# A nanobody against a BIG2 domain-containing protein

The target is a BIG2 domain-containing protein: MFTGSYGKLETNTATVTVNEKTVEVESVELDTITAEVKIGETIDLKATVKPDGATDKKLTWKSSDTELATVTQTGKVKGVSEGEVKITATSSNGKSAEATVTVSKPDTE

The starting nanobody (VHH), with residues numbered sequentially along the chain: QVQLVESGGGLVQVGGSLRLSCVVSGSVSNLEDIGWYRQAPGKRREMVADINSNGRTYYAGSVKGRFTISRDNAKKTSYLQMNNVKPEDTGVYYCRLFDDDLYWGQGTQVTVSS

Predicted complex (target, then binder):
């Protein structure tokens, strides 16, 4: 029987191959909470996972409306149609951050 | 590593039709959005159509009702059907795979003659 709660007395069998400790994600932060992108163009949203030493820093990115904007799994956002959309980055343990992206008409020049 | 190759461009009469193809080859982790862009001389490259991984489409107002974008994921190919073409449709047409590296094709020329 094993649990995440640590109160176990150290039993010194000669070799314990201990899996490396998991450092959980405590928070996800974005470099901005608002951004703009033109239809057909891209911007990058920059996410920071805390603490820096977290074991699994993978983020899943989601657009609240892929008809308005799509996002890659590294935070690149492409504008598709005019409107406002939420772009969310989420860690494997459910910590998240969100930006509102306004998609606007392309320049006519 | 990833290559996009457009084909099907050429000369077409006003009111005519043309079908462009974009074949994606190489190692891609995901076939996300595929977009068709065009660039006329002296103008910016603009997206004219886009199709996302779910098959949803976008069309620029200038081509809506005349152009149809589609995709065949098994063949890793996107098609742009251009109907009732107009002189302003003249330009180099590019396909683009929206991915972290933003892959583009080489472009195929479409020239609409009167």
């Amino acid at each position: 029987m094993f649990t995440g709660s640590y109160g176990k007395l150290e039993t010194n069998t000669a070799t314990v191959t201990v899996n490396e400790k998991t450092v959980e994600v405590e928070s996800v932060e974005l470099d901005t909470i608002t951004a703009e992108v033109k239809i057909g163009e891209t911007i990058d949203l920059k996410a920071t996972v805390k603490p820096d030493g977290a074991t699994d820093k993978k983020l899943t990115w989601k657009s609240s409306d892929t008809e308005l904007a799509t996002v890659t799994q590294t935070g690149k956002v492409k504008g598709v149609s005019e409107g406002e959309v939420k772009i969310t980055a989420t860690s494997s343990n459910g910590k998240s951050a969100e930006a509102t992206v306004t998609v606007s008409k392309p320049d006519t020049e | 590593q990833v290559q996009l190759v457009e084909s099907g461009g050429g000369l077409v009469q006003v009111g005519g039709s043309l079908r462009l193809s974009c074949v994606v080859s190489g190692s891609v982790s995901n076939l996300e959005d595929i977009g068709w862009y065009r660039q006329a001389p002296g103008k910016r490259r603009e997206m004219v159509a886009d199709i996302n991984s779910n098959g949803r489409t976008y069309y620029a107002g200038s081509v809506k009702g005349r152009f149809t974008i589609s995709r065949d994921n098994a063949k890793k190919t996107s098609y742009l059907q251009m109907n009732n073409v107009k002189p302003e449709d003249t330009g180099v047409y590019y396909c683009r795979l929206f991915d972290d590296d933003l892959y583009w094709g080489q472009g195929t020329q479409v020239t609409v003659s009167s």

All structures and outcomes here are computer predictions, and none has been measured.

## CDR2 and the target loop around T66

What happens when the starting nanobody, the first parent, takes N54D+R56K in CDR2?

Result: The candidate ranks worse. In the parent, N54 only grazes target T66, while R56 lies against target E67 and forms a salt bridge with it. The model cannot place the candidate reliably, so neither mutation can be singled out, and the parent stays.

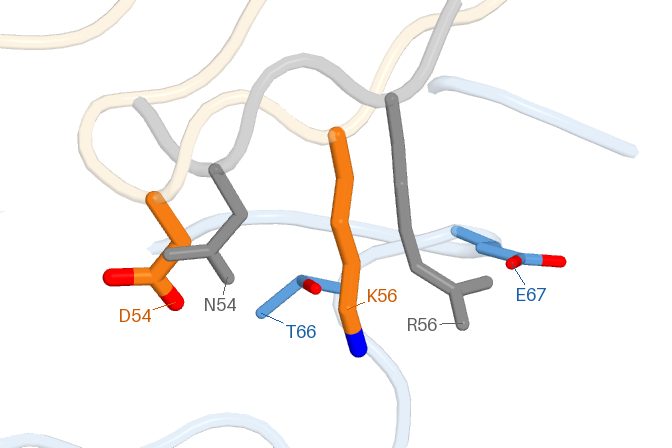
N54D and R56K near target T66 and E67, with old side chains in gray, new ones in orange and target residues in blue. Here and below, any dashes link polar atoms that lie close in one sampled model; the text goes by what most predictions agree on, which may be fewer bonds.

How does S53Y+N54D+L102D fare, spanning CDR2 and CDR3?

Result: The modelled interface improves, and this becomes the parent. S53 had no stable contact, but the larger Y53 reaches target T66, and D54 hydrogen-bonds to the same threonine. Binder N52 gains a bond to the T66 backbone, and binder R96 one to target T42. D102 gives up the leucine's packing against target K76, only skimming it and T42. The new hold on T66 plausibly outweighs that loss.

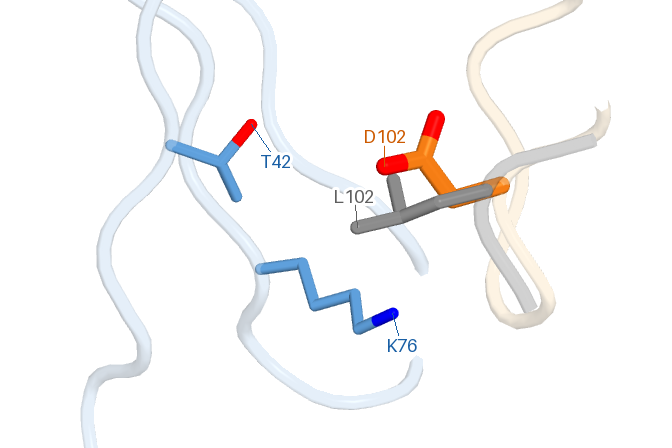
L102D beside target T42 and K76.

What about Y53E in CDR2 with R96S+F98H in CDR3?

Result: This is a much poorer predicted binder, with no dependable docking. The parent's Y53 rests on target T66, R96 bonds to target T42 and the G40 backbone, and F98 covers target T42, T72 and K76 through K78. Serine lacks arginine's reach and histidine is more polar than phenylalanine, so several supports probably fail together.

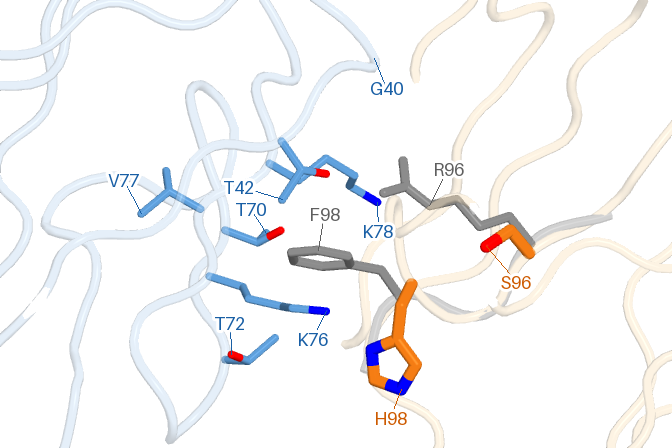
F98H and R96S laid onto the parent's pose, near target G40, T42, T72 and K76 through K78.

Suppose two CDR2 aspartates change, as D50S+D54L?

Result: It ranks far worse, and its placement is uncertain. D50 forms a salt bridge with target K78, which neutral serine cannot do. D54 hydrogen-bonds to target T66, which a leucine side chain cannot do. Either loss could matter.

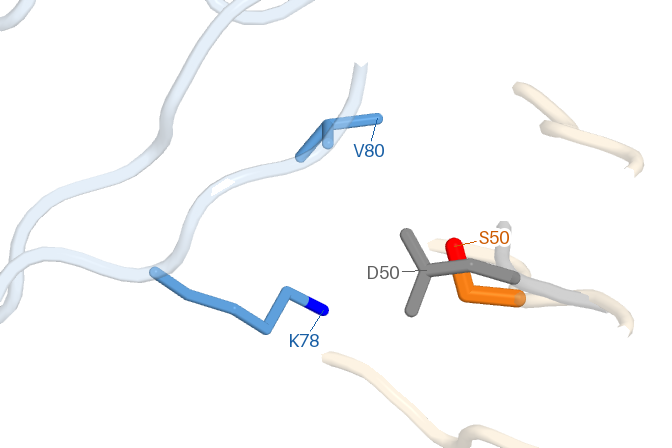
D50S near target K78 and V80.

What follows from E32D+R56K, which keeps the charges in CDR1 and CDR2?

Result: The candidate ranks better and is the new parent. Position 32 has no lasting contact before or after. K56 still lies against target E67 but lacks the arginine's salt bridge, while binder Y53 gains a hydrogen bond to the backbone of target V71. CDR2 may be settling more favorably. R56K and N54D are now both carried forward, although the pair ranked worse in the starting design, so context matters.

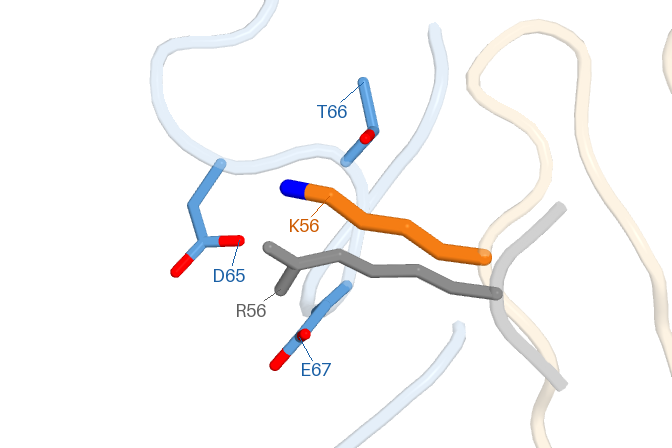
R56K beside target D65, T66 and E67.

And if both CDR2 tyrosines change, with Y53E+Y58F?

Result: The modelled interface deteriorates sharply. F58 keeps the tyrosine's packing on target I39 and V80 and adds S81. E53, however, loses target T66, T70 and the V71 backbone, and binder N52 and D54 lose their bonds to T66. Position 53 is the likelier cause, since its ring seems to steady its neighbors.

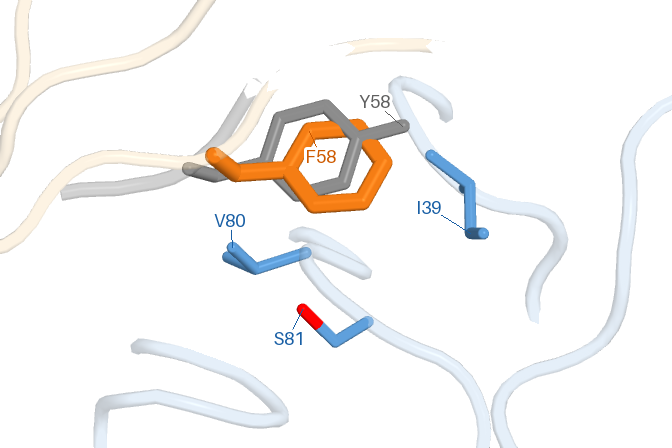
Y58F against target I39, V80 and S81.

## CDR3 and the target surface from T70 to K78

How does the nanobody respond to D50T in CDR2 plus D100Y in CDR3?

Result: It becomes a far poorer predicted binder. T50 touches target K78 but cannot pair with its charge. D100 had hydrogen-bonded to target T72, T74 and the backbone of Q73 and T74, with its own backbone bonding to target K76. Y100 merely leans on T74, and the pose shifts. Bulk seems a poor substitute for a compact hydrogen-bond acceptor here.

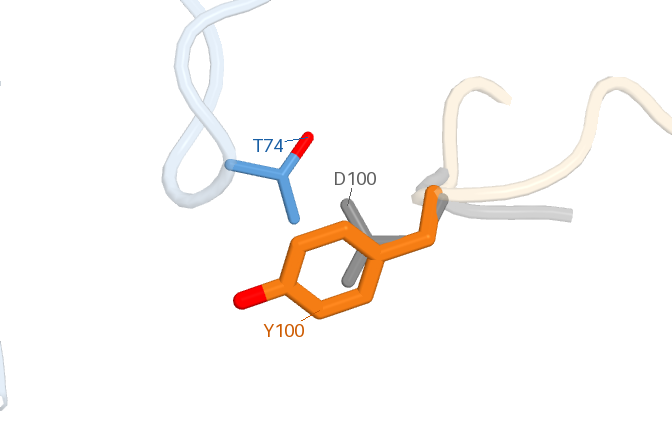
D100Y near target T74, with the old binder laid onto the new pose.

What does N30S+D54N+D99S do, with a mutation in each CDR?

Result: The ranking falls a long way. Position 30 stays clear of the target, and position 99 stays marginal near target T72. The clearest change is that N54 lets go of target T66, as do binder N52 and Y53. Asparagine matches aspartate in size, but its neutral amide is a weaker acceptor, which may explain the loss.

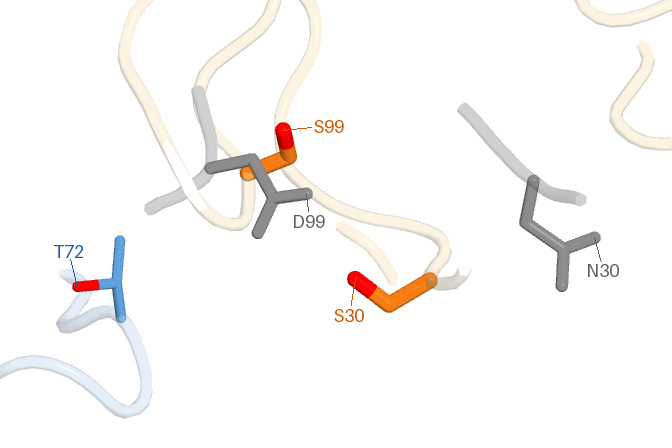
D99S and N30S, with target T72.

What if the aromatics at three CDR2 and CDR3 positions are exchanged, as Y53K+Y58A+F98L?

Result: The modelled interface deteriorates markedly. K53 finds no stable partner, and A58 hardly reaches target V80 and S81. L98 keeps target T72 and K78 but loses T42, K76 and V77, suggesting that leucine covers too little of this surface. A new salt bridge between binder K56 and target E67 does not compensate.

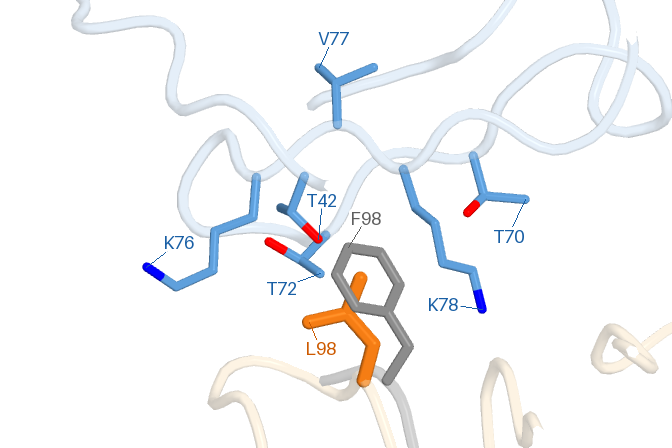
F98L among target T42, T70, T72 and K76 through K78.

Now consider Y53I+Y58A in CDR2 with R96H in CDR3: how does it compare?

Result: It ranks far below the parent. I53 makes none of the tyrosine's contacts, so hydrophobicity alone appears insufficient. A58 again gives up the packing on target I39 and V80. The shorter H96 loses the bonds to target G40 and T42 and only brushes K78.

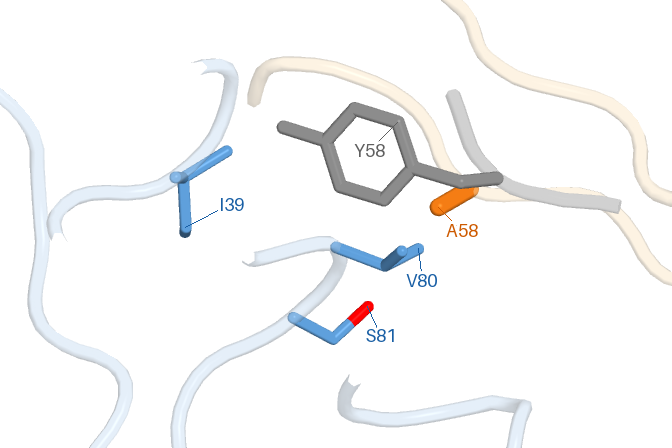
Y58A near target I39, V80 and S81.

Where does K56N in CDR2 with F98I+D102N in CDR3 land?

Result: Predicted binding is much poorer, and no trustworthy pose emerges. K56 had rested against target E67, and D102 was peripheral. F98 had the broadest contact, so exchanging its flat ring for branched isoleucine is the leading suspect, though the mutations cannot be separated.

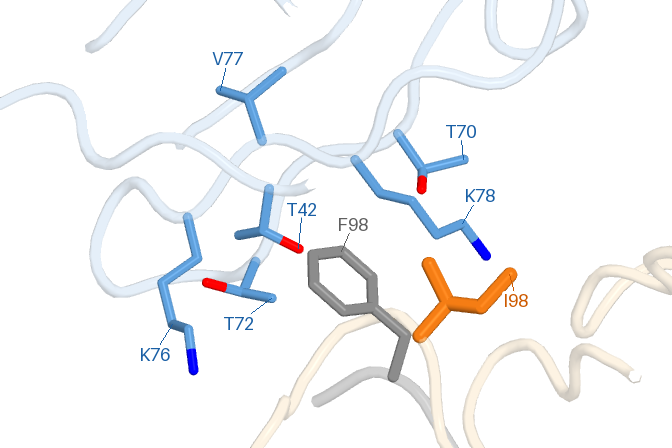
F98I laid onto the parent's pose, near target T42, T70, T72 and K76 through K78.

What comes of D33P+Y58F+F98L, which involves all three CDRs?

Result: This candidate ranks far worse, with its docking unresolved. D33 hydrogen-bonds to target T70 and forms a salt bridge with target K78. Proline can do neither and also constrains the backbone. F58 removes a hydroxyl near target I39 and V80, and L98 removes the ring over the strands, so the cause may be shared.

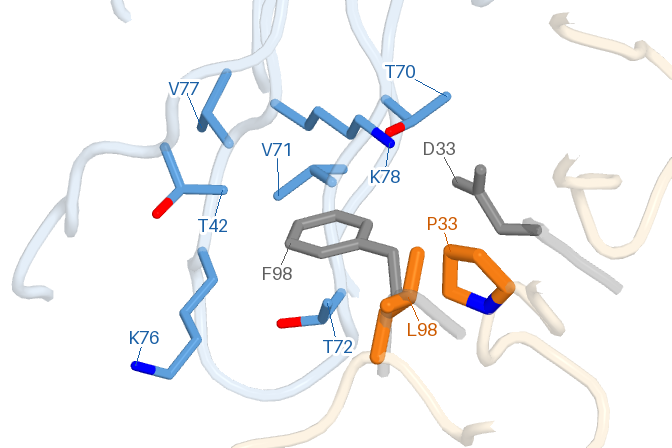
F98L and D33P near target T42, T70 through T72 and K76 through K78.

## In and around CDR2

How does V28I+G55D+D99T, spread over CDR1, CDR2 and CDR3, turn out?

Result: It is a better predicted binder and takes over as parent. Positions 28 and 55 have no persistent target contact in either form, and T99 grazes target T72 and K76 just as D99 did. The contacts do not explain the gain.

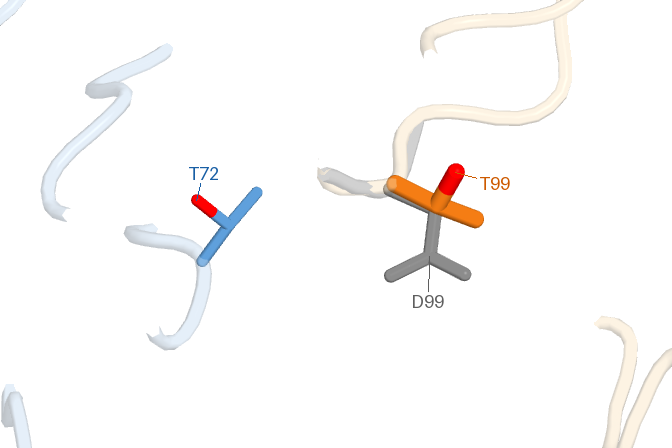
D99T near target T72.

What is the effect of D50F+Y58N in CDR2 together with R96T in CDR3?

Result: The modelled interface deteriorates greatly. F50 lies against target T70 and K78 but forfeits the salt bridge, while binder D33, N52 and Y53 lose their packing on T70, perhaps crowded out. N58 keeps target V80 and bonds to the E67 backbone but leaves I39. T96 no longer reaches target G40 or T42.

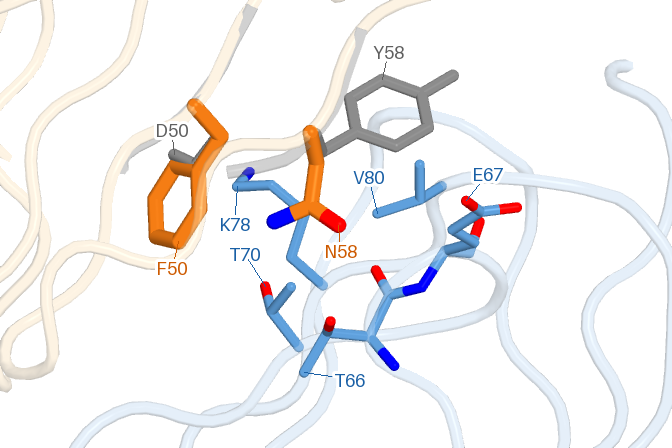
Y58N and D50F near target T66, E67, T70, K78 and V80, with the old binder laid onto the new pose.

What if Y53S+K56R+T99D returns three positions to their starting residues?

Result: The candidate ranks much worse. R56 recovers the salt bridge to target E67, and D99 remains marginal. S53 loses all the tyrosine's contacts, and binder N52 and D54 lose packing on target T70 and T66, respectively. The small serine probably leaves this part of CDR2 unsupported.

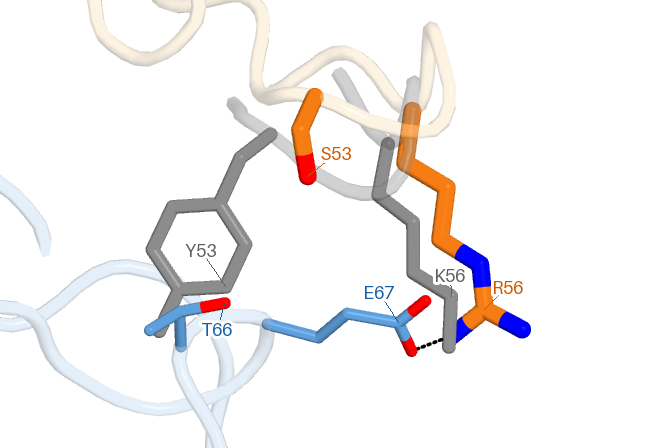
Y53S and K56R near target T66 and E67, with the old binder laid onto the new pose.

And a different set of reversions, D54N+K56R+T99D?

Result: This ranks worse, though less severely. R56 again pairs with target E67 and D99 stays peripheral, but N54 releases target T66 and binder Y53 loses its bond to the V71 backbone. The previous candidate shares the other two mutations, so in this background giving up Y53 appears costlier than giving up D54.

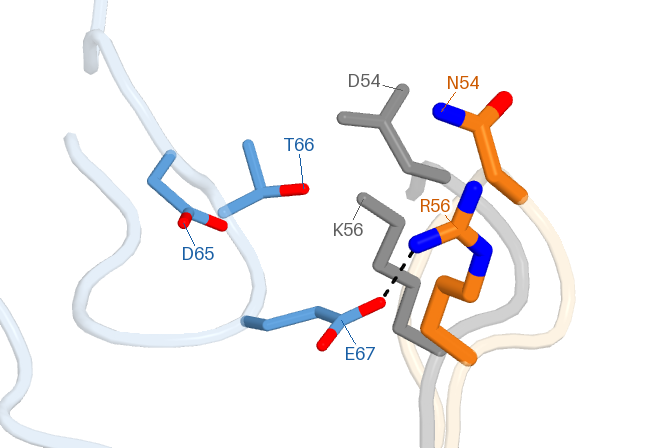
K56R and D54N beside target D65, T66 and E67.

## Where CDR2 and CDR3 meet the target's threonines

How does Y53I+D54N in CDR2 fare alongside D100L in CDR3?

Result: The outcome is a far poorer predicted binder. The pose moves, taking I53 to target T70 and V80, and N54 from target T66 to E67. L100 has no side-chain acceptor, and the aspartate's network gives way to a backbone-to-backbone bond with target Q73. Loosening both loops probably lets the nanobody slide.

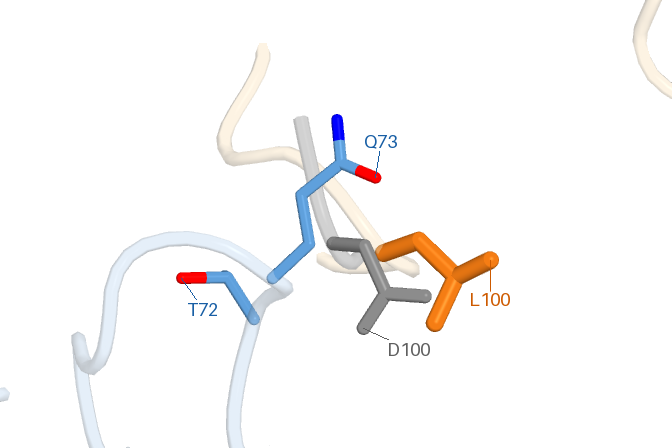
D100L near target T72 and Q73, with the old binder laid onto the new pose.

What about Y53H+D100K, in the same two loops?

Result: The modelled interface deteriorates steeply. The smaller H53 ring still touches target T66 but loses T70 and the V71 backbone. K100 only skims target T72. Lysine donates hydrogen bonds where aspartate accepted them, and its positive charge may be unwelcome near target K76.

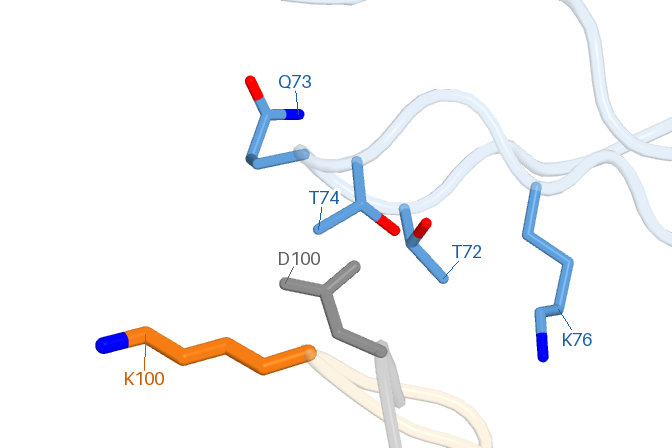
D100K near target T72, Q73, T74 and K76.

What happens with D50G+Y58F in CDR2 and F98Y in CDR3?

Result: It ranks far worse, and the model settles on no reliable placement. G50 removes a charge partner of target K78. F58 drops a hydroxyl near target I39 and V80, while Y98 adds one where phenylalanine lay across the strands. Because the aspartate goes too, this does not show whether tyrosine alone would be tolerated at 98.

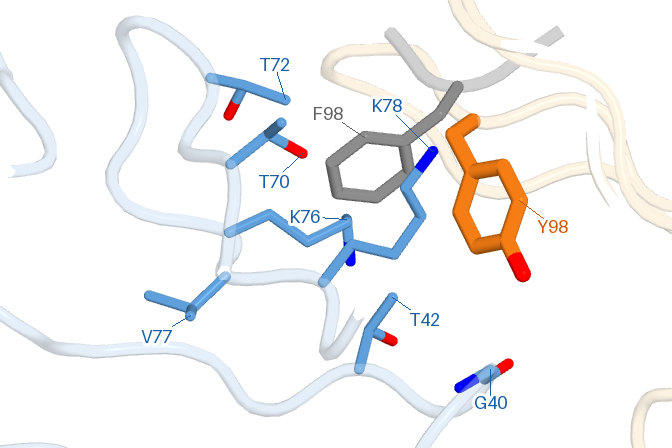
F98Y near target G40, T42, T70, T72 and K76 through K78.

## The interface as a whole

The best design carries V28I+E32D+S53Y+N54D+G55D+R56K+D99T+L102D. It ranks far better than the start, and its interface is predicted with confidence.

Its sequence is: QVQLVESGGGLVQVGGSLRLSCVVSGSISNLDDIGWYRQAPGKRREMVADINYDDKTYYAGSVKGRFTISRDNAKKTSYLQMNNVKPEDTGVYYCRLFTDDDYWGQGTQVTVSS

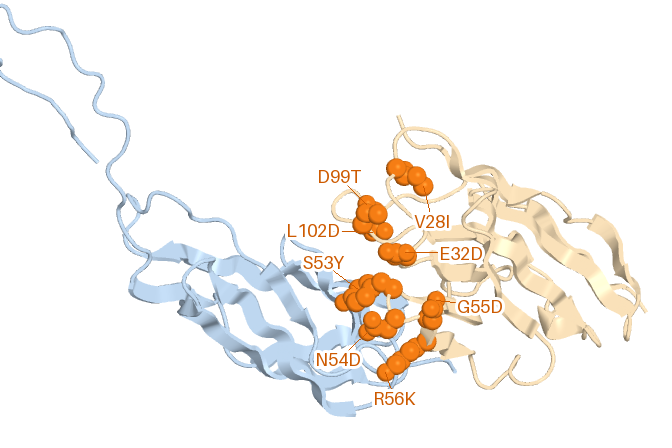
The final complex, with the target in pale blue, the binder in pale orange and side chains that differ from the start as orange spheres.

Every candidate combines mutations, so individual roles remain inferences. On the target's strands, the predictions favor a flat, nonpolar ring at binder 98, spread over T42, T72 and K76 through K78, and aspartates at binder 33 and 50 to pair with K78. They also favor the long arginine at binder 96, bonding to target G40 and T42, with framework Y37 and M47 resting on G40.

On the target's loops, they favor hydrogen bonding supported by aromatic packing. Binder N52, Y53 and D54 hold target T66 together, with the tyrosine extending to T70 and V71. Binder D100 accepts hydrogen bonds around target T72 through T74, and the ring of binder Y58 covers target I39 and V80. Lysine at binder 56 suffices beside target E67, and regaining a salt bridge there rescues no candidate.

The predictions argue against shrinking or replacing the rings at 53, 58 and 98, shortening R96, removing the acids that face target K78, or putting neutral or positive side chains at 54 and 100. The binder's peripheral positions, such as 28, 32, 55, 99 and 102, appear to leave more room for change.